A tyrosine on a β-strand, with a proline and a short helix nearby, marks the site where an antibody Fv meets its target, an anti-anti-sigma regulatory factor from Micromonosporaceae. All structures and outcomes described here are computed, and none has been measured.

Target sequence: MPQTSDRQPSLVDIERGDDGTLVVVPHGTVGAEHAGPLRRILVQAFRRERPSLVILDLADVAAVDPINLGTLIAAGEIAADQRVPIYYDNPPPILAGQLAAAGIPHQHVRTTDS

Starting Fv: VH: EVQLVESGGGLVQPGGSLRLSCAASGFTFKYNRIHWVRQAPGKGLEWVGWISGRSGRTDYADSVKGRFTISADTSKNTAYLQMNSLRAEDTAVYYCARESLYFDYWGQGTLVTVSS VL: DIQMTQSPSSLSASVGDRVTITCRASQDINDNLAWYQQKPGKAPKLLIYSADTLQSGVPSRFSGSGSGTDFTLTISSLQPEDFATYYCQQGYKYPWTFGQGTKVEIK

In silico complex, binder last:
């Protein structure tokens, strides 16, 4: 069992701005326990909320498993289809490489901003 | 409605100082980067630098590094450009712009004239 | 720094003409290119980002193409409100740099 508290948003946090900005903050080693919450947050955002800007804040991410990596990549594809700006902020070097290999545009990845 | 309004431009002598303000409304400064871009009379656009509303980190063009400082007051949703050791070549209209992959909103600009 | 070179520096055209402006980057910037329109006394306005994607509210007569180092802005049928100066800008890495501009004037 993970040591994170179910009464706190310790797996994935959300920040919402008055301007329609959505910030999604996954924590730690992003694995099986993150997959449901992360996907639900992103699907809800793109399907119902129609944010004006999405920030995937990856500063506290140690690593990402293949399923969650697929979710992060899919978010970028959906954002492009809906013409929603999206950023991948401060991914660790391995994750940054995985995003680039998957075709995430360079200008969508921001370093030193977390 | 997203809006950026620059102020503080004017006439200043070479070697002088001036502080510009960029007041933002319609978006939360904390989640965004604000850039300064300048345009000398009859000339093109030149990037000056940026500040992150989230971290306060900055970066600068080499032409202004060491002379200009960008800062922010997040409680006022306002960015600032402190310009020191001004030179004639700093004469320009100074714009602030919001980063959304590129510059999606710009202020109207404020003119800085550096002349004896 | 990445140098951005626009061509031509100016052109004259009539309403209804097809106008093409080019922009060349000094190194490969993939699709990290934006186009801006600026009218006298006004701030620039974003037209196209990511080389080929129209900003919201921009008329469909504007289009962008290209990747790598060579990019094109096309206005398919020039309108009176399109007489302006156009700038390309790379967003690949800081410092973000602009082309020198292309002035489109009425013939």
């Amino acid at each position: 069992m993970p040591q994170t508290s179910d009464r706190q948003p310790s797996l994935v946090d959300i920040e919402r701005g008055d301007d329609g900005t959505l910030v999604v903050v996954p924590h730690g080693t992003v694995g099986a326990e993150h997959a449901g919450p992360l996907r639900r947050i992103l699907v809800q955002a793109f399907r119902r909320e129609r944010p004006s800007l999405v920030i995937l804040d990856l500063a506290d991410v140690a690593a990402v498993d293949p399923i969650n990596l697929g979710t992060l990549i899919a978010a970028g594809e959906i954002a492009a289809d809906q013409r929603v700006p999206i950023y991948y902020d401060n991914p660790p070097p391995i994750l940054a490489g995985q995003l680039a290999a998957a075709g995430i545009p360079h200008q969508h990845v921001r370093t030193t901003d977390s | 409605e997203v809006q950026l309004v620059e102020s503080g431009g004017g006439l200043v002598q070479p070697g002088g100082s001036l502080r510009l303000s960029c007041a933002a409304s319609g978006f939360t400064f904390k989640y965004n980067r604000i850039h300064w871009v300048r345009q000398a009379p009859g000339k093109g656009l030149e990037w000056v630098g940026w500040i992150s509303g989230r971290s306060g980190r900055t970066d600068y063009a080499d032409s202004v590094k060491g002379r200009f400082t960008i800062s922010a007051d997040t409680s006022k949703n306002t960015a600032y450009l402190q310009m020191n050791s001004l030179r004639a070549e700093d004469t320009a209209v100074y714009y602030c712009a919001r980063e959304s992959l590129y510059f999606d909103y710009w202020g109207q600009g404020t003119l800085v004239t550096v002349s004896s | 720094d990445i140098q951005m070179t626009q061509s031509p520096s100016s052109l004259s055209a009539s309403v209804g003409d097809r106008v093409t402006i080019t922009c060349r980057a000094s190194q490969d910037i993939n699709d990290n290119l934006a186009w801006y329109q600026q009218k006298p006394g006004k701030a620039p306005k974003l037209l196209i980002y990511s080389a080929d994607t129209l900003q919201s509210g921009v008329p469909s007569r504007f289009s962008g193409s290209g990747s790598g180092t060579d990019f094109t802005l096309t206005i398919s049928s020039l309108q009176p409100e399109d007489f302006a100066t156009y700038y390309c800008q790379q967003g690949y890495k800081y410092p973000w740099t602009f082309g020198q501009g292309t002035k489109v004037e009425i013939k």

Residues are numbered sequentially along each chain, and antibody residues carry the label VH or VL. Each trial mutates the template, the best design so far, and is compared with it.

## Trial 1: VH Arg33

VH Arg33 to Glu reverses a charge in CDR-H1. The arginine lies against target Arg110, despite their like charges, and hydrogen-bonds to the backbone of target Thr111.

Predicted binding is greatly reduced, and the template stands. No reliable pose emerges. Arginine's reach and packing may matter more here than charge pairing.

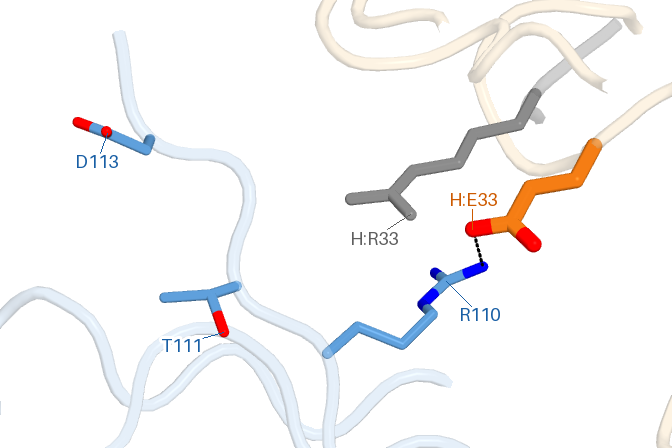
VH Arg33 to Glu beside target Arg110, Thr111 and Asp113, with the old side chain gray, the new one orange and target residues blue. Only one of the repeated predictions is pictured each time, with dashes for its possible hydrogen bonds; the text follows the consensus of the predictions, so the two can differ.

## Trial 2: VH Tyr102 and VL Thr53

VH Tyr102 to Glu is paired with VL Thr53 to Val. The CDR-H3 tyrosine hydrogen-bonds to target Gln107, while the CDR-L2 threonine only grazes target Arg83.

The modelled interface deteriorates sharply, so neither is kept. The binding mode becomes uncertain, and this trial cannot separate the two effects.

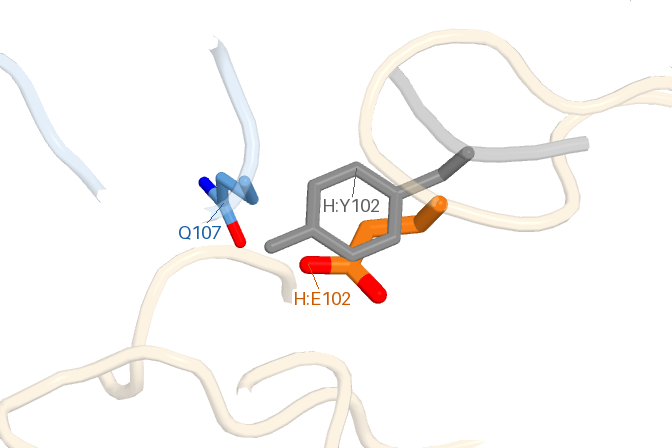
VH Tyr102 to Glu, with target Gln107.

## Trial 3: VH Glu99

VH Glu99 to Asp shortens a CDR-H3 side chain that rests against target Tyr87 and hydrogen-bonds to it.

This is expected to reduce affinity severely and is dropped. The Fv can no longer be placed with confidence. Aspartate keeps the charge but probably lacks the reach.

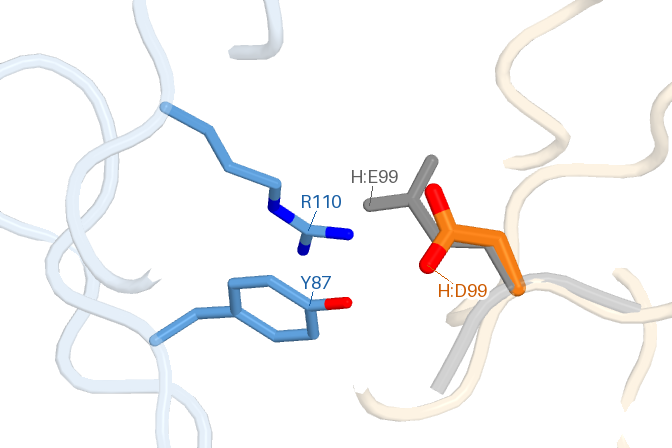
VH Glu99 to Asp, laid onto the earlier design's pose, with target Tyr87 and Arg110.

## Trial 4: VH Tyr102

VH Tyr102 to Asp changes the hydrogen-bond partner of target Gln107, this time alone.

Predicted binding falls steeply, and the tyrosine stays. With no dependable pose to inspect, one can only infer that a short acid substitutes poorly for the aromatic ring and its hydroxyl.

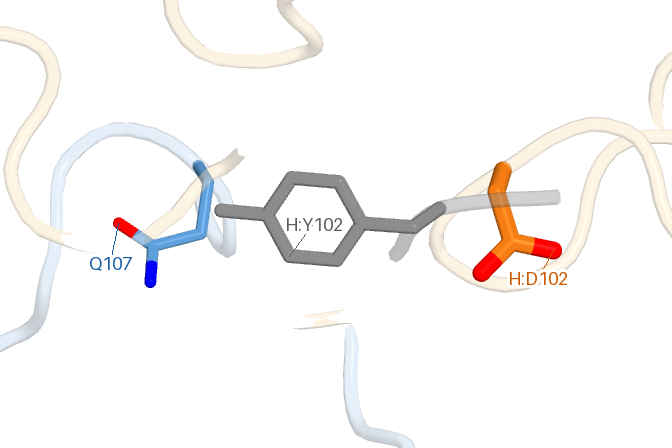
VH Tyr102 to Asp, with target Gln107.

## Trial 5: VH Tyr31

VH Tyr31 to Thr removes a CDR-H1 ring that lies on target strand residues Thr21 and Val23.

The mutation is expected to reduce affinity greatly and is discarded. No well-defined complex results. Threonine is likely too small to cover this partly nonpolar surface.

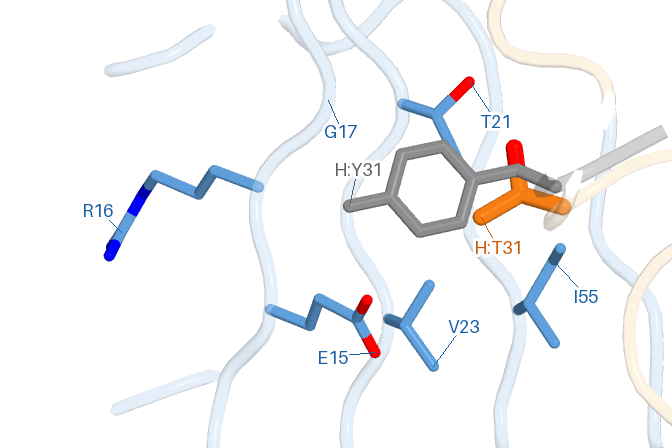
VH Tyr31 to Thr, with target Glu15, Arg16, Gly17, Thr21, Val23 and Ile55.

## Trial 6: VH Arg57 and VH Ser100

VH Arg57 to Ser comes with VH Ser100 to Ala. The CDR-H2 arginine leans on target Thr112 and hydrogen-bonds to its backbone, while the CDR-H3 serine brushes target Pro85 and Tyr87.

The modelled interface improves greatly, and both enter the template. VH Ser57 keeps the backbone bond, and VH Ala100 remains a marginal contact.

Elsewhere, VH Arg98 gains a salt bridge to target Asp19, while VH Tyr31 and VL Tyr49 hydrogen-bond to the backbones of target Arg110 and Arg83, respectively. VH Thr28 loses its backbone bond to target Asp19, VH Lys30 its salt bridge to target Glu15, and VH Tyr31 its packing on target Thr21. The smaller side chains may let the Fv settle differently, but neither can be credited alone.

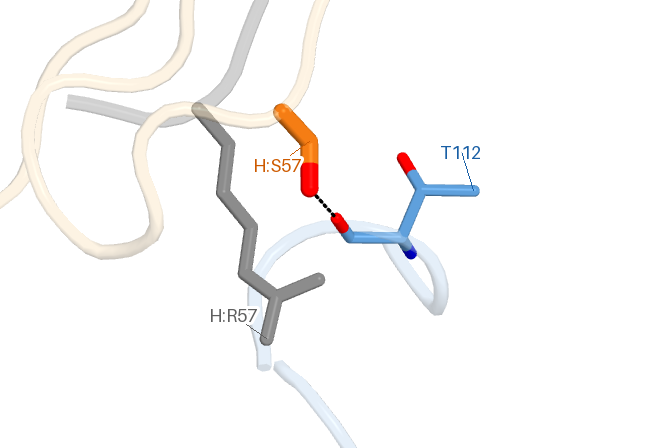
VH Arg57 to Ser, with target Thr112.

## Trial 7: VH Leu101 and VH Tyr102

VH Leu101 to Gln and VH Tyr102 to Thr alter neighbors in CDR-H3. The leucine nestles against target Pro85, Tyr87 and His108, and its backbone hydrogen-bonds to Tyr87. The tyrosine now only skims target Gln107.

Predicted binding is much reduced, and the pair is rejected. The pose is unresolved. Losing the leucine's fit or the tyrosine's bulk could each be responsible.

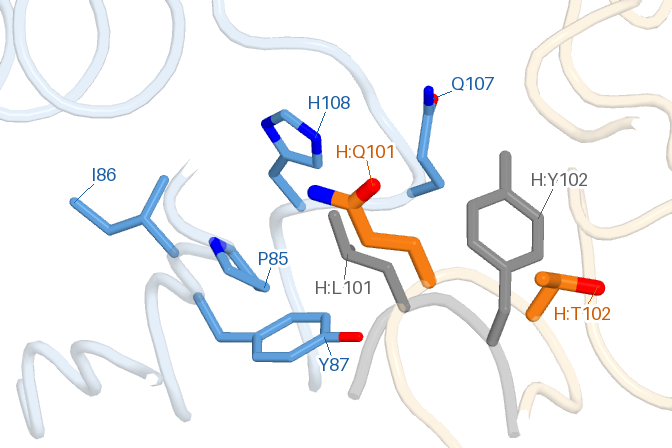
VH Leu101 to Gln and VH Tyr102 to Thr, with target Pro85, Ile86, Tyr87, Gln107 and His108.

## Trial 8: VH Leu101

VH Leu101 to Ile puts an isomer in place of the side chain touching target Pro85, Tyr87 and His108.

The modelled interface deteriorates badly, so leucine remains. No trustworthy pose is found. Since size and hydrophobicity are preserved, branching next to the backbone may be the problem.

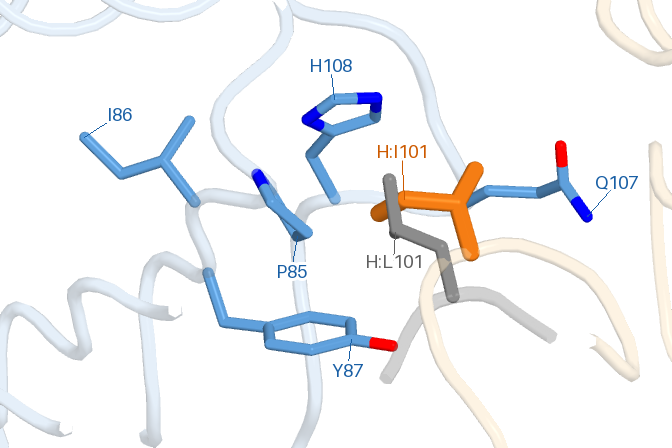
VH Leu101 to Ile, with target Pro85, Ile86, Tyr87, Gln107 and His108.

## Trial 9: VH Leu101

VH Leu101 to Met offers the same three target residues a longer, unbranched side chain.

A large loss of affinity is expected, and the template is retained. Placement is again uncertain. Together, the substitutions suggest that this spot needs leucine's particular shape.

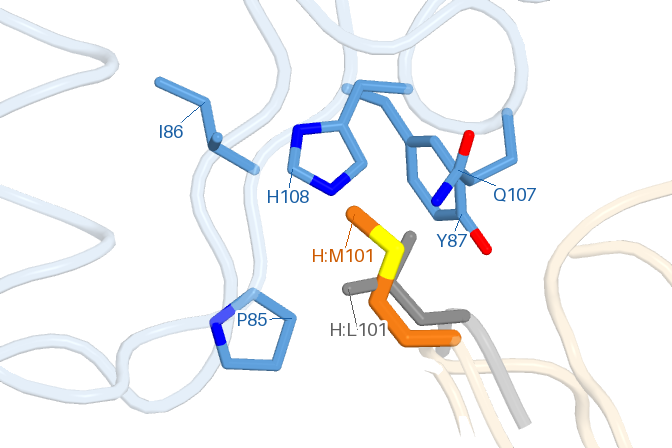
VH Leu101 to Met, with target Pro85, Ile86, Tyr87, Gln107 and His108.

## Trial 10: VL Tyr49

VL Tyr49 to Arg changes a framework residue that hydrogen-bonds to the backbone of target Arg83.

This is expected to enhance affinity greatly and is carried forward. VL Arg49 preserves the bond and adds packing on target Pro85. Its long, flexible chain plausibly lies along the proline while its tip donates to a backbone carbonyl.

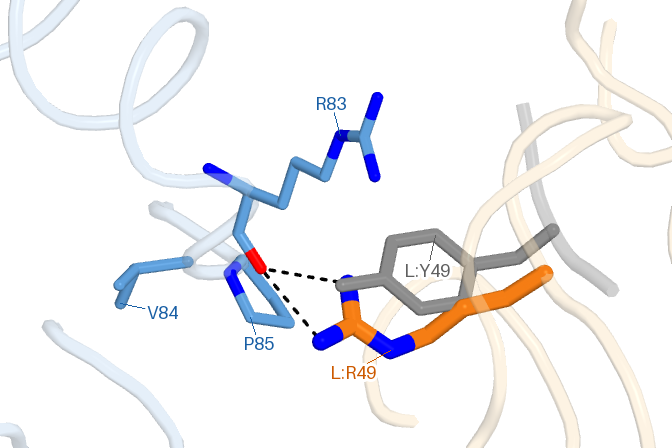
VL Tyr49 to Arg, with target Arg83, Val84 and Pro85.

## Trial 11: VH Ser55

VH Ser55 to Gly removes a CDR-H2 side chain. The serine hydrogen-bonds to the backbone of target Thr112, and both touches and hydrogen-bonds to target Asp113.

Predicted binding is essentially unchanged, so serine stays. Glycine makes no lasting contact, suggesting that these bonds near the target's C-terminus contribute little.

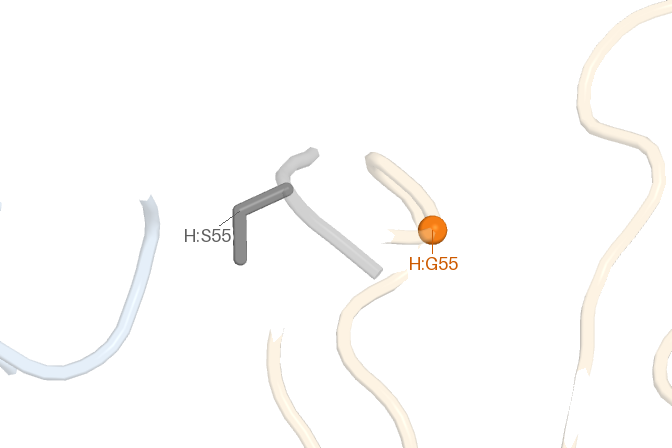
VH Ser55 to Gly, with the old binder laid onto the new pose and no target residue close enough to draw.

## Trial 12: VL Asn32

VL Asn32 to Val replaces a CDR-L1 amide that sits against target Gln107 and hydrogen-bonds to it.

The modelled interface is about as good as before, and valine is not adopted. It keeps the packing without the bond, so simple contact may suffice here.

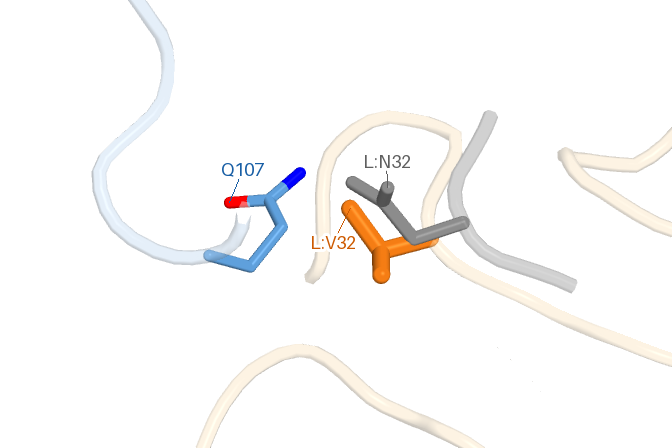
VL Asn32 to Val, with target Gln107.

## Trial 13: VH Arg33

VH Arg33 to Asn puts a neutral residue where arginine packs against the like-charged target Arg110.

Predicted binding is strongly reduced, and arginine is kept. Asparagine hardly reaches target Arg110. Both this and the earlier glutamate relieve the like-charge pairing, so the lost packing probably outweighs any repulsion.

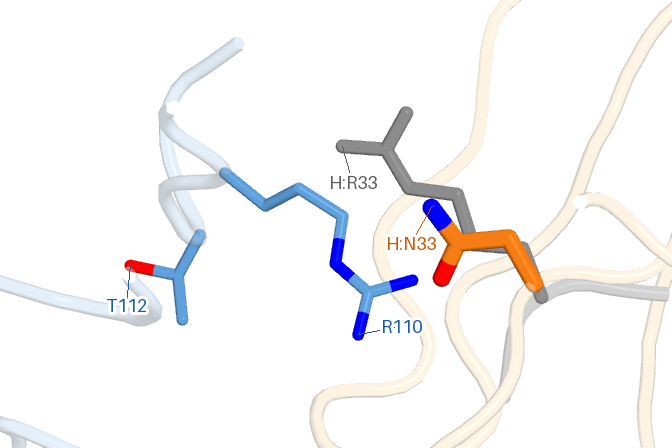
VH Arg33 to Asn, with target Arg110 and Thr112.

## Trial 14: VH Thr28

VH Thr28 to Leu enlarges a CDR-H1 residue that now makes only glancing contact with target Glu15.

The modelled interface improves, and leucine joins the template. It settles on target Gly17, while VH Ala100 gains packing on target Leu53. Glycine's lack of a side chain likely leaves a strand surface that leucine can cover.

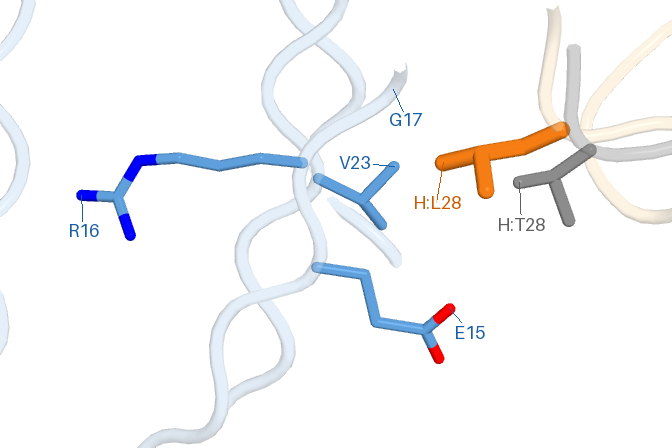
VH Thr28 to Leu, with target Glu15, Arg16, Gly17 and Val23.

## Trial 15: VH Ser55

VH Ser55 to Gly is tried on the updated template, where the serine rests on target Thr112.

Little change in affinity is expected, and the template stands. Glycine has no persistent contact, and VH Tyr31 loses its packing on target Ile55. Neither contact appears essential.

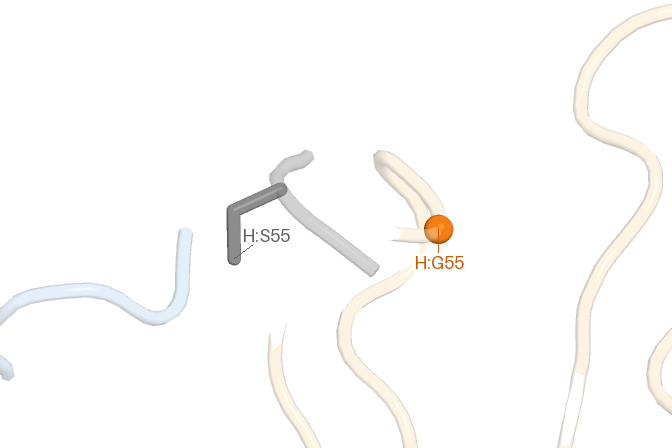
VH Ser55 to Gly, with the old binder laid onto the new pose and no target residue near enough to show.

## Trial 16: VH Ser55 and VH Ser57

VH Ser55 to Gly is combined with VH Ser57 to Arg, which restores the starting residue. VH Ser55 contacts target Thr112, and VH Ser57 lightly touches target Thr112 and Asp113.

Predicted binding stays about level, and neither is kept. Glycine again makes no stable contact, while arginine lies on target Thr112 and hydrogen-bonds to the backbone of Thr111. This edge seems tolerant, which cautions against crediting the gain in trial 6 to arginine's removal alone.

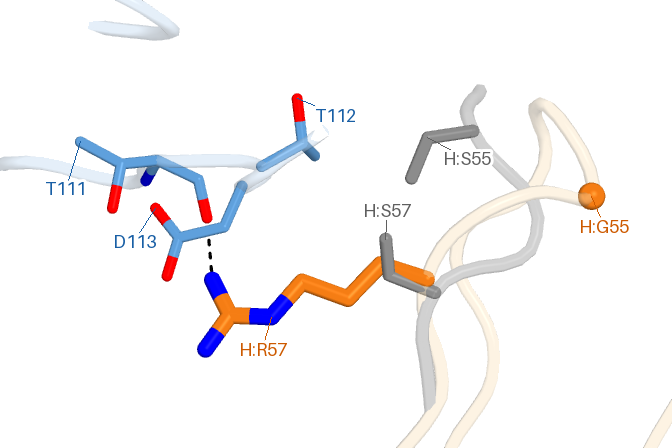
VH Ser57 to Arg and VH Ser55 to Gly, with target Thr111, Thr112 and Asp113.

## What the predictions favor

The best design comes from trial 14 and carries VH Thr28 to Leu, VH Arg57 to Ser, VH Ser100 to Ala and VL Tyr49 to Arg. Its interface is modelled with confidence, and predicted binding is greatly improved over the start.

Final Fv: VH: EVQLVESGGGLVQPGGSLRLSCAASGFLFKYNRIHWVRQAPGKGLEWVGWISGRSGSTDYADSVKGRFTISADTSKNTAYLQMNSLRAEDTAVYYCAREALYFDYWGQGTLVTVSS VL: DIQMTQSPSSLSASVGDRVTITCRASQDINDNLAWYQQKPGKAPKLLIRSADTLQSGVPSRFSGSGSGTDFTLTISSLQPEDFATYYCQQGYKYPWTFGQGTKVEIK

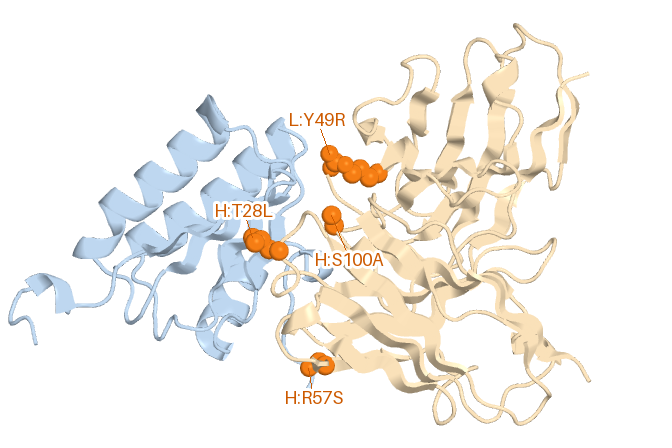
The final complex, with the target pale blue, the Fv pale orange and side chains that differ from the start as orange spheres.

The predictions favor a close fit around target Tyr87: leucine at VH 101, and glutamate at VH 99, which also forms a salt bridge to target Arg110 in the final design. They favor arginine at VH 33 against target Arg110, and tyrosine at VH 31 over target Val23 and Ile55. Tyrosine is also preferred at VH 102, although its slight contact does not explain why.

Around this core, the models reward arginine at VL 49 against target Pro85, leucine at VH 28 over target Gly17, and the pairing of VH Ser57 with VH Ala100. VH Lys30, Arg54 and Arg98 form salt bridges to target Glu15, Asp57 and Asp19, respectively, though none was mutated. VH 55 and VL 32 tolerate losing their polar side chains.

The predictions argue against shortening VH Tyr31, Arg33 or Glu99, placing an acid at VH 102, or exchanging VH Leu101 even for a similar hydrophobic residue.